# Side-chain swaps in a minibinder against a PIN domain-containing protein

The target was a PIN domain-containing protein from Pseudomonadota.

Target sequence: MNEGPRLIVLDTNVVLDILHFDEALTRPLRTALETGILHGAVSEATFGEWTRVLTYPVFRLSPAHQAERSATYRAWCDFFTPPAVTGVARCRDRDDQKFLDLAAGLSIPLVSKDRAVLKLRRRRHPQPLIFSPLDACAWLAGGS

Starting binder sequence: DDEYEAMVMAIIEDFDDLEEIEEFMRHLVKLLSPSRIKKMIEAARKLKANRKELGLSDEKIEKLEHILEILKAAYDDYEDDDFYLDQ

The two are predicted to dock like this:
């Protein structure tokens, strides 16, 4: 019987879909975060990427809106120093490795849209469990 | 009002040269869905077509063309994929 919130690592591209683009596909994830069924796990490096992305001129966010988005995601998350771990899947894109390391170190799933990350699901080695946003929504629905 | 035209214009105005644009665009395309990349392609084409009305310099047109090349390459990667990732 699962009585606590499920803990998950979210790639920045998924957080953007939830909090900036308000994508219909990710709304079940947003609802789960808002109601406390799901919690985010972040490190200084992964949360730092979120705050940096919020400053990109392409998103045209005022400092007040940047602060609001940052605070919203922060409220859904707990901070961790990534545990030491071996056997973590290696991603060719080094900017994504911090998400894999965190998820593997905590033994929790990673949700990502990144093709390089999703291709790692094909490996035979122990990995963090990796979901697309669609897979994560199905996982939430099936886990009750 | 076209928010994607505003997004493309922000990129053109924020960066000084093509190398900076290339580096930024490589990061940006990983954050966007294929449908949003497609919308940015159409927005960039529209801005280029309307250069005279918008007063876009040759320098800004060169930046637009570079952005368009990168967006198209990223979009084609999704269309050519054996694995369908996300919309």

All structures and binding outcomes described here were computational predictions, not measurements.

Round 1. The starting binder, the first reference, had tyrosine 84 changed to tryptophan. This fourth-helix tyrosine made no lasting target contact. The variant was predicted to bind about as strongly and was set aside. Tryptophan found no partner either, and binder Ala10 lost touch with target Pro57.

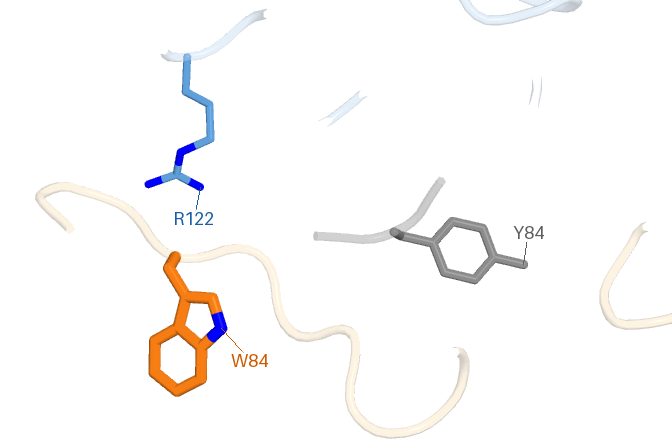
Tyrosine 84 to tryptophan near target Arg122, with the old binder overlaid on the new pose (old side chain gray, new orange, target residues blue). Here and below, any dashes link polar atoms that lie close in one sampled model; only those that persist from model to model count as bonds in the text.

Round 2. Two swaps came together: alanine 6 to glutamine and serine 33 to aspartate. Ala6, in the first helix, rested against target Arg60, while Ser33, in a loop, grazed target Lys113. Predicted affinity held, and neither was kept. Gln6 hydrogen-bonded to Arg60, and Asp33 formed a salt bridge with Lys113 but sat near the target's negative Asp17. Attraction and repulsion may have cancelled.

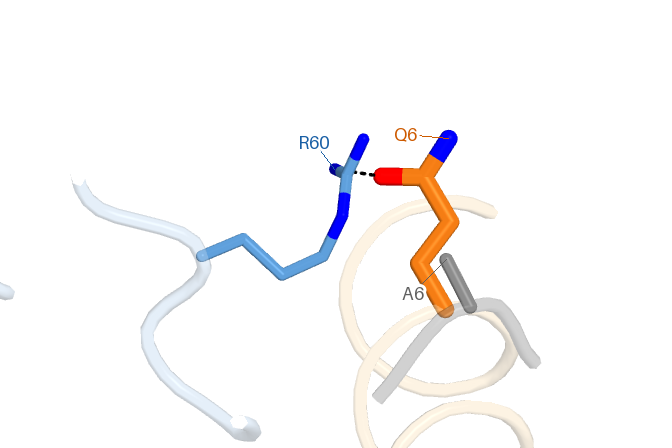
Alanine 6 to glutamine, with target Arg60.

Round 3. The swap was aspartate 81 to serine, at a fourth-helix residue salt-bridged to target Arg115. It was neutral for modelled binding, so the reference stayed. Serine only brushed Arg115, suggesting that this bridge was dispensable.

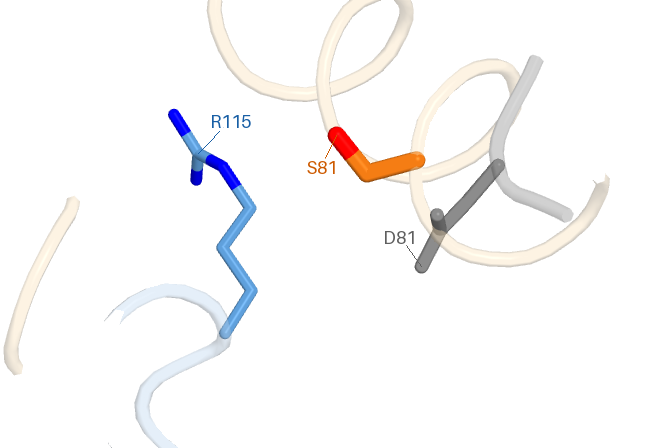
Aspartate 81 to serine, with target Arg115.

Round 4. Next came leucine 85 to tyrosine, at a fourth-helix position with no regular target partner. This left predicted binding as it was and was dropped. The ring made no lasting contact either.

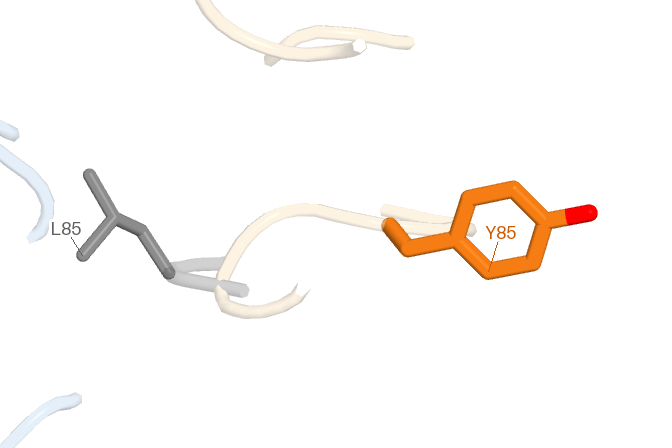
Leucine 85 to tyrosine, with the old binder overlaid on the new pose and no target residue close enough to draw.

Round 5. The binder's second helix received phenylalanine 24 to tryptophan. Phe24 lay against target Tyr56 and Val58. Predicted binding worsened, and phenylalanine stayed. Tryptophan kept both neighbours and also reached Pro57, so the contacts did not explain the loss; the larger ring may have fitted less comfortably.

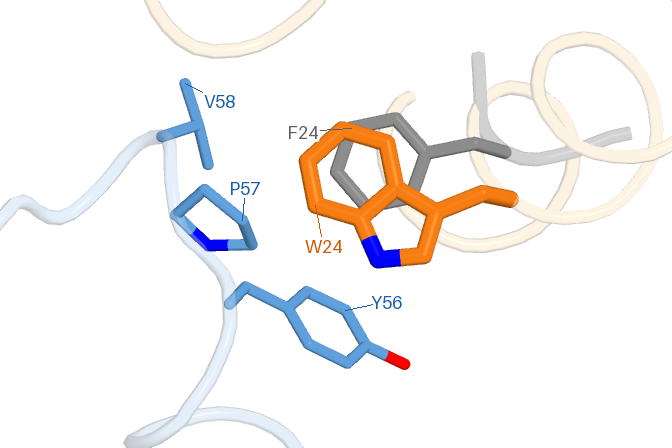
Phenylalanine 24 to tryptophan, with target Tyr56, Pro57 and Val58.

Round 6. In the same helix, the swap was lysine 30 to glutamine. Lys30 formed a salt bridge with target Asp93 and a backbone hydrogen bond to target Asn13. The variant was expected to bind less strongly and was discarded. Glutamine kept the backbone bond but offered Asp93 only a hydrogen bond. This acidic part of the target probably preferred a positive charge.

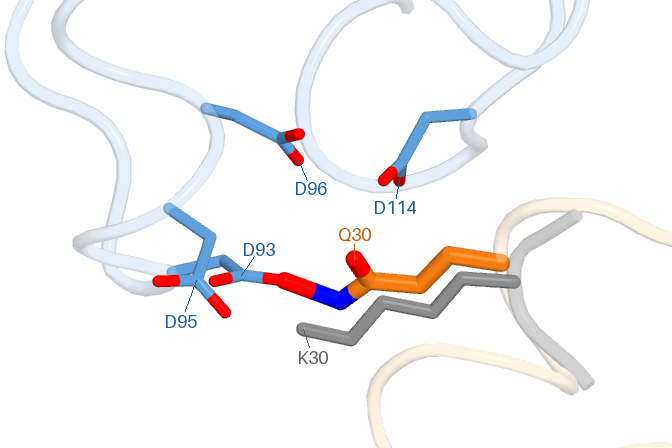
Lysine 30 to glutamine, with target Asp93, Asp95, Asp96 and Asp114.

Round 7. This round tried aspartate 86 to glutamate, at a residue near the binder's end that did not engage the target. Computed affinity held, and the reference was unchanged. The longer acid also went unpaired.

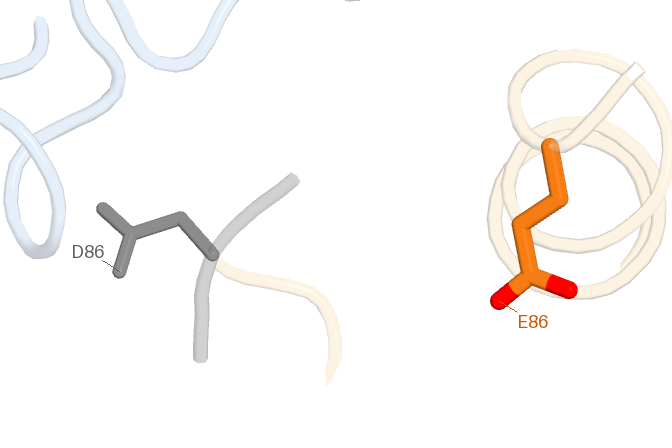
Aspartate 86 to glutamate, with the old binder overlaid on the new pose and no target residue within drawing range.

Round 8. The third helix received arginine 36 to glutamine. Arg36 leaned on target Phe21 and formed a salt bridge with target Glu23. The swap helped predicted binding, and the variant became the reference. Gln36 kept Phe21 and hydrogen-bonded to target Asp17, Glu23 and Lys113. An amide both donates and accepts hydrogen bonds, which likely suited these mixed charges. Binder Tyr4 and Met7 also gained Phe21, while Ala10 shifted from Pro57 to Arg60, replacing Ala6 there.

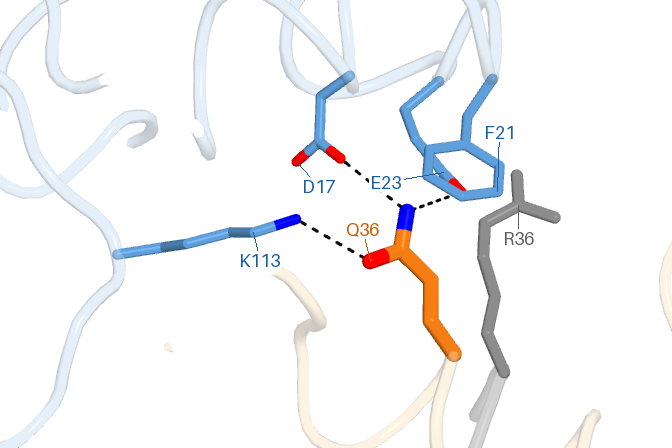
Arginine 36 to glutamine, with target Asp17, Phe21, Glu23 and Lys113.

Round 9. The swap was methionine 7 to phenylalanine, at a first-helix residue touching target Phe21 and Val58. It greatly weakened predicted binding and was rejected. No reliable placement on the target emerged, so new contacts could not be read. A rigid ring may not have fitted where flexible methionine did.

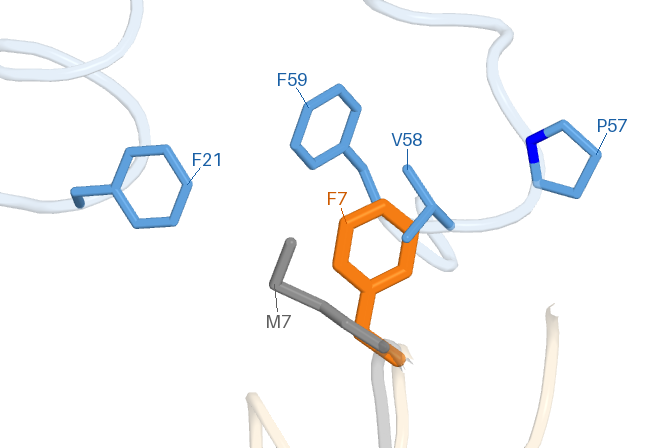
Methionine 7 to phenylalanine, overlaid on the earlier design's pose, with target Phe21, Pro57, Val58 and Phe59.

Round 10. Tyrosine 84 to tryptophan was tried again. In this reference, Tyr84 hydrogen-bonded to the backbone of target Lys113 and lay against target Arg115 and Leu118. Modelled binding held, and tyrosine stayed. Trp84 merely skimmed target Arg122, and binder Asp77 lost a salt bridge to Arg115. These contacts apparently contributed little.

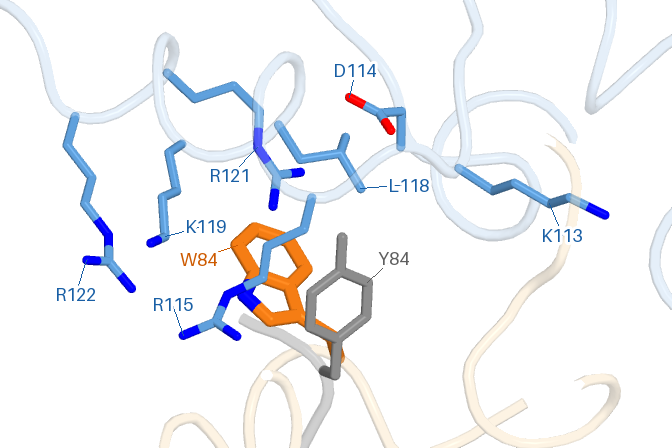
Tyrosine 84 to tryptophan, with target residues including Lys113, Arg115, Leu118 and Arg122.

Round 11. Methionine 7 to glutamine was paired with aspartate 86 to leucine. Met7 bridged target Phe21 and Val58, while Asp86 grazed target Leu134. The variant was predicted to bind far less strongly and was discarded. Gln7 still touched Val58 and hydrogen-bonded to its backbone, but lost Phe21, as did binder Tyr4. Leu86 had no steady partner. A polar group on this hydrophobic patch was the likelier cause, though neither swap was tested alone.

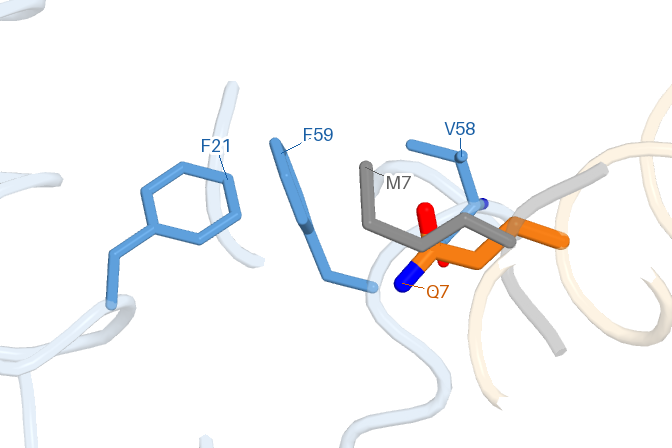
Methionine 7 to glutamine, with target Phe21, Val58 and Phe59.

Round 12. The second helix received leucine 28 to lysine, at a residue nestled against target Val58. Predicted affinity fell sharply, so leucine stayed. The complex could not be modelled with confidence. Burying a charge among nonpolar side chains is costly and may have disrupted the interface or the binder's fold.

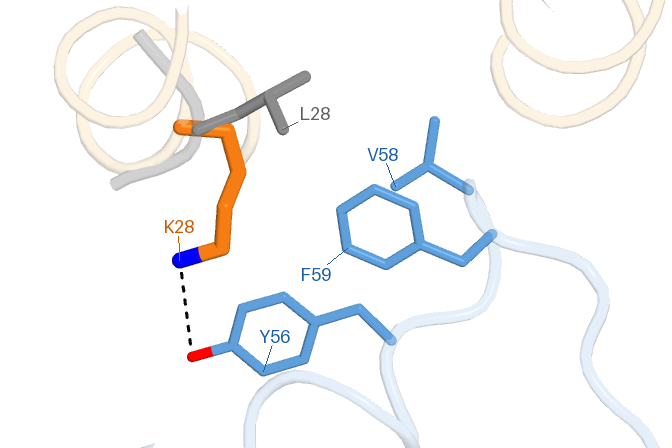
Leucine 28 to lysine, with target Tyr56, Val58 and Phe59.

Round 13. The swap was leucine 32 to isoleucine, at a loop residue resting on target Phe21. It hurt predicted binding badly and was dropped. Ile32 lost that contact, and binder Asp77 lost its bridge to target Arg115. Isoleucine branches closer to the backbone, so shape probably mattered as well as hydrophobicity.

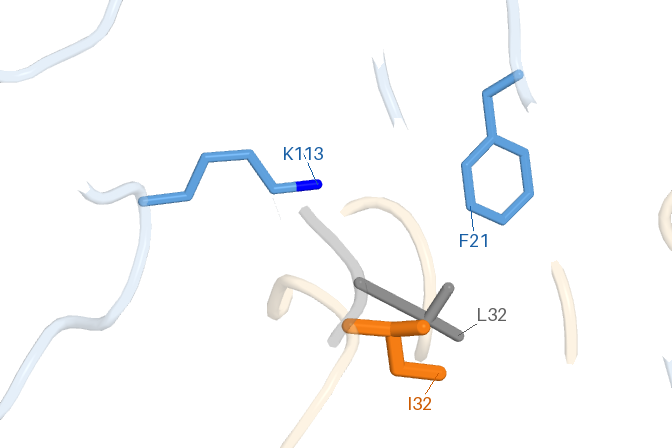
Leucine 32 to isoleucine, with target Phe21 and Lys113.

Round 14. The first helix received glutamate 3 to methionine and aspartate 14 to glycine. Glu3 hydrogen-bonded to target His20, and Asp14 touched target Pro57. Together they strengthened predicted binding, and both entered the reference. Met3 settled against target Phe21, while Gly14 made no lasting contact. Binder Ala10 gained Val58, and Asp77 lost its bridge to Arg115. Covering Phe21 or removing negative charge could have helped, but the swaps were not separated.

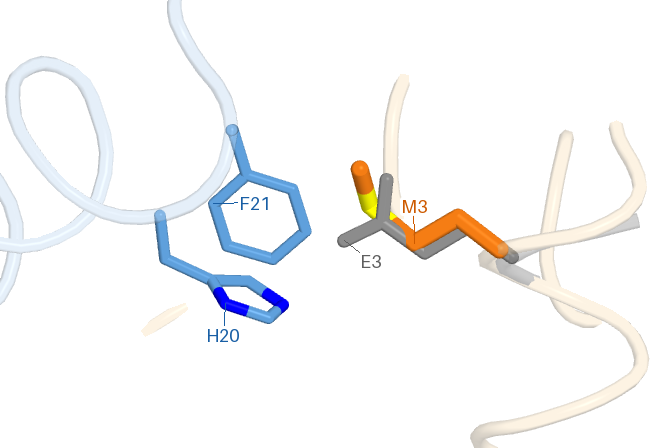
Glutamate 3 to methionine, with target His20 and Phe21.

Round 15. Next came alanine 10 to glycine, at a first-helix residue contacting target Val58 and Arg60. Predicted binding improved, making this the reference. Gly10 only brushed Pro57, Val58 and Arg60, but binder Glu13 gained a salt bridge to Arg60, and Asp77 regained its own to Arg115. Removing the methyl group may have let the helix settle better against the target.

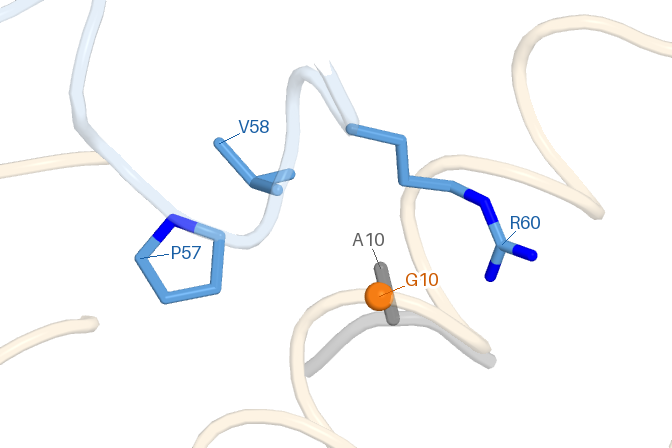
Alanine 10 to glycine, with target Pro57, Val58 and Arg60.

Round 16. The swap was glutamine 87 to asparagine, at the binder's last residue, which had no stable target contact. The variant was expected to bind about as strongly and was not kept. The shorter amide likewise stayed free.

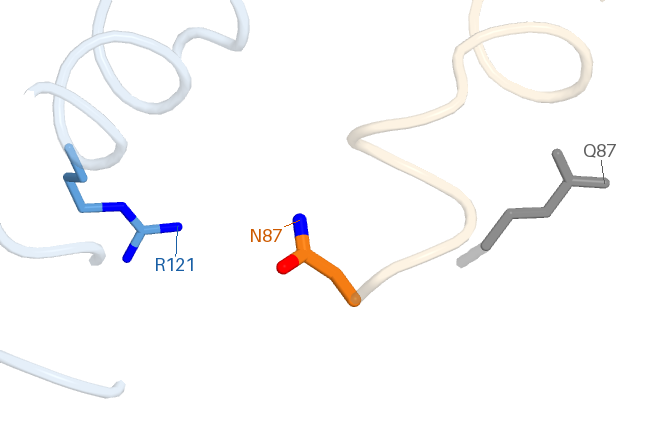
Glutamine 87 to asparagine near target Arg121, with the old binder overlaid on the new pose.

Round 17. The first helix received alanine 6 to glutamate, at a residue now only skimming target Val58 and Arg60. Predicted affinity held, and alanine stayed. Glu6 made the same faint contacts without a salt bridge, so a nearby opposite charge was apparently not enough.

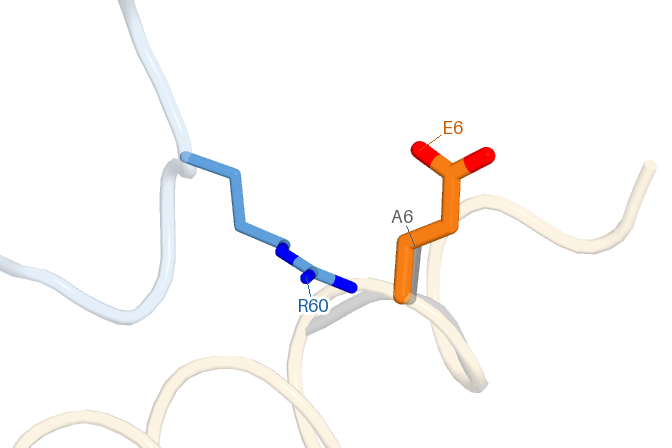
Alanine 6 to glutamate, with target Arg60.

The best design came from round 15 and carried glutamate 3 to methionine, alanine 10 to glycine, aspartate 14 to glycine and arginine 36 to glutamine. It was predicted to bind far more strongly than the starting binder, with a confidently modelled interface.

Final binder sequence: DDMYEAMVMGIIEGFDDLEEIEEFMRHLVKLLSPSQIKKMIEAARKLKANRKELGLSDEKIEKLEHILEILKAAYDDYEDDDFYLDQ

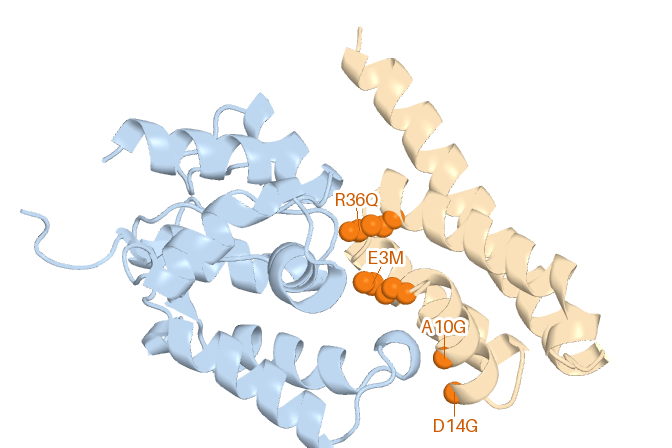
The final complex, with the target pale blue, the binder pale orange and the side chains that differ from the start as orange spheres.

Overall, the predictions favored well-fitted hydrophobic side chains around target Phe21 and Tyr56 to Val58. Binder Met7 spanned both sites, Met3, Tyr4 and Leu32 covered Phe21, and Ile11, Phe24 and Leu28 covered Val58. Binder Leu31 lay against target Leu16 and Val53 but was never varied. The favored polar contacts were a positive Lys30 facing target Asp93 and a neutral Gln36 among target Asp17, Glu23 and Lys113. Glycine was preferred to alanine at binder position 10.

The predictions argued against bulkier rings at binder positions 7 and 24, a charge at 28, branching near the backbone at 32, loss of the charge at 30 and, less certainly, a polar residue at 7. Single swaps at 81 and 84 to 87 made little predicted difference, even when they removed contacts with target Arg115.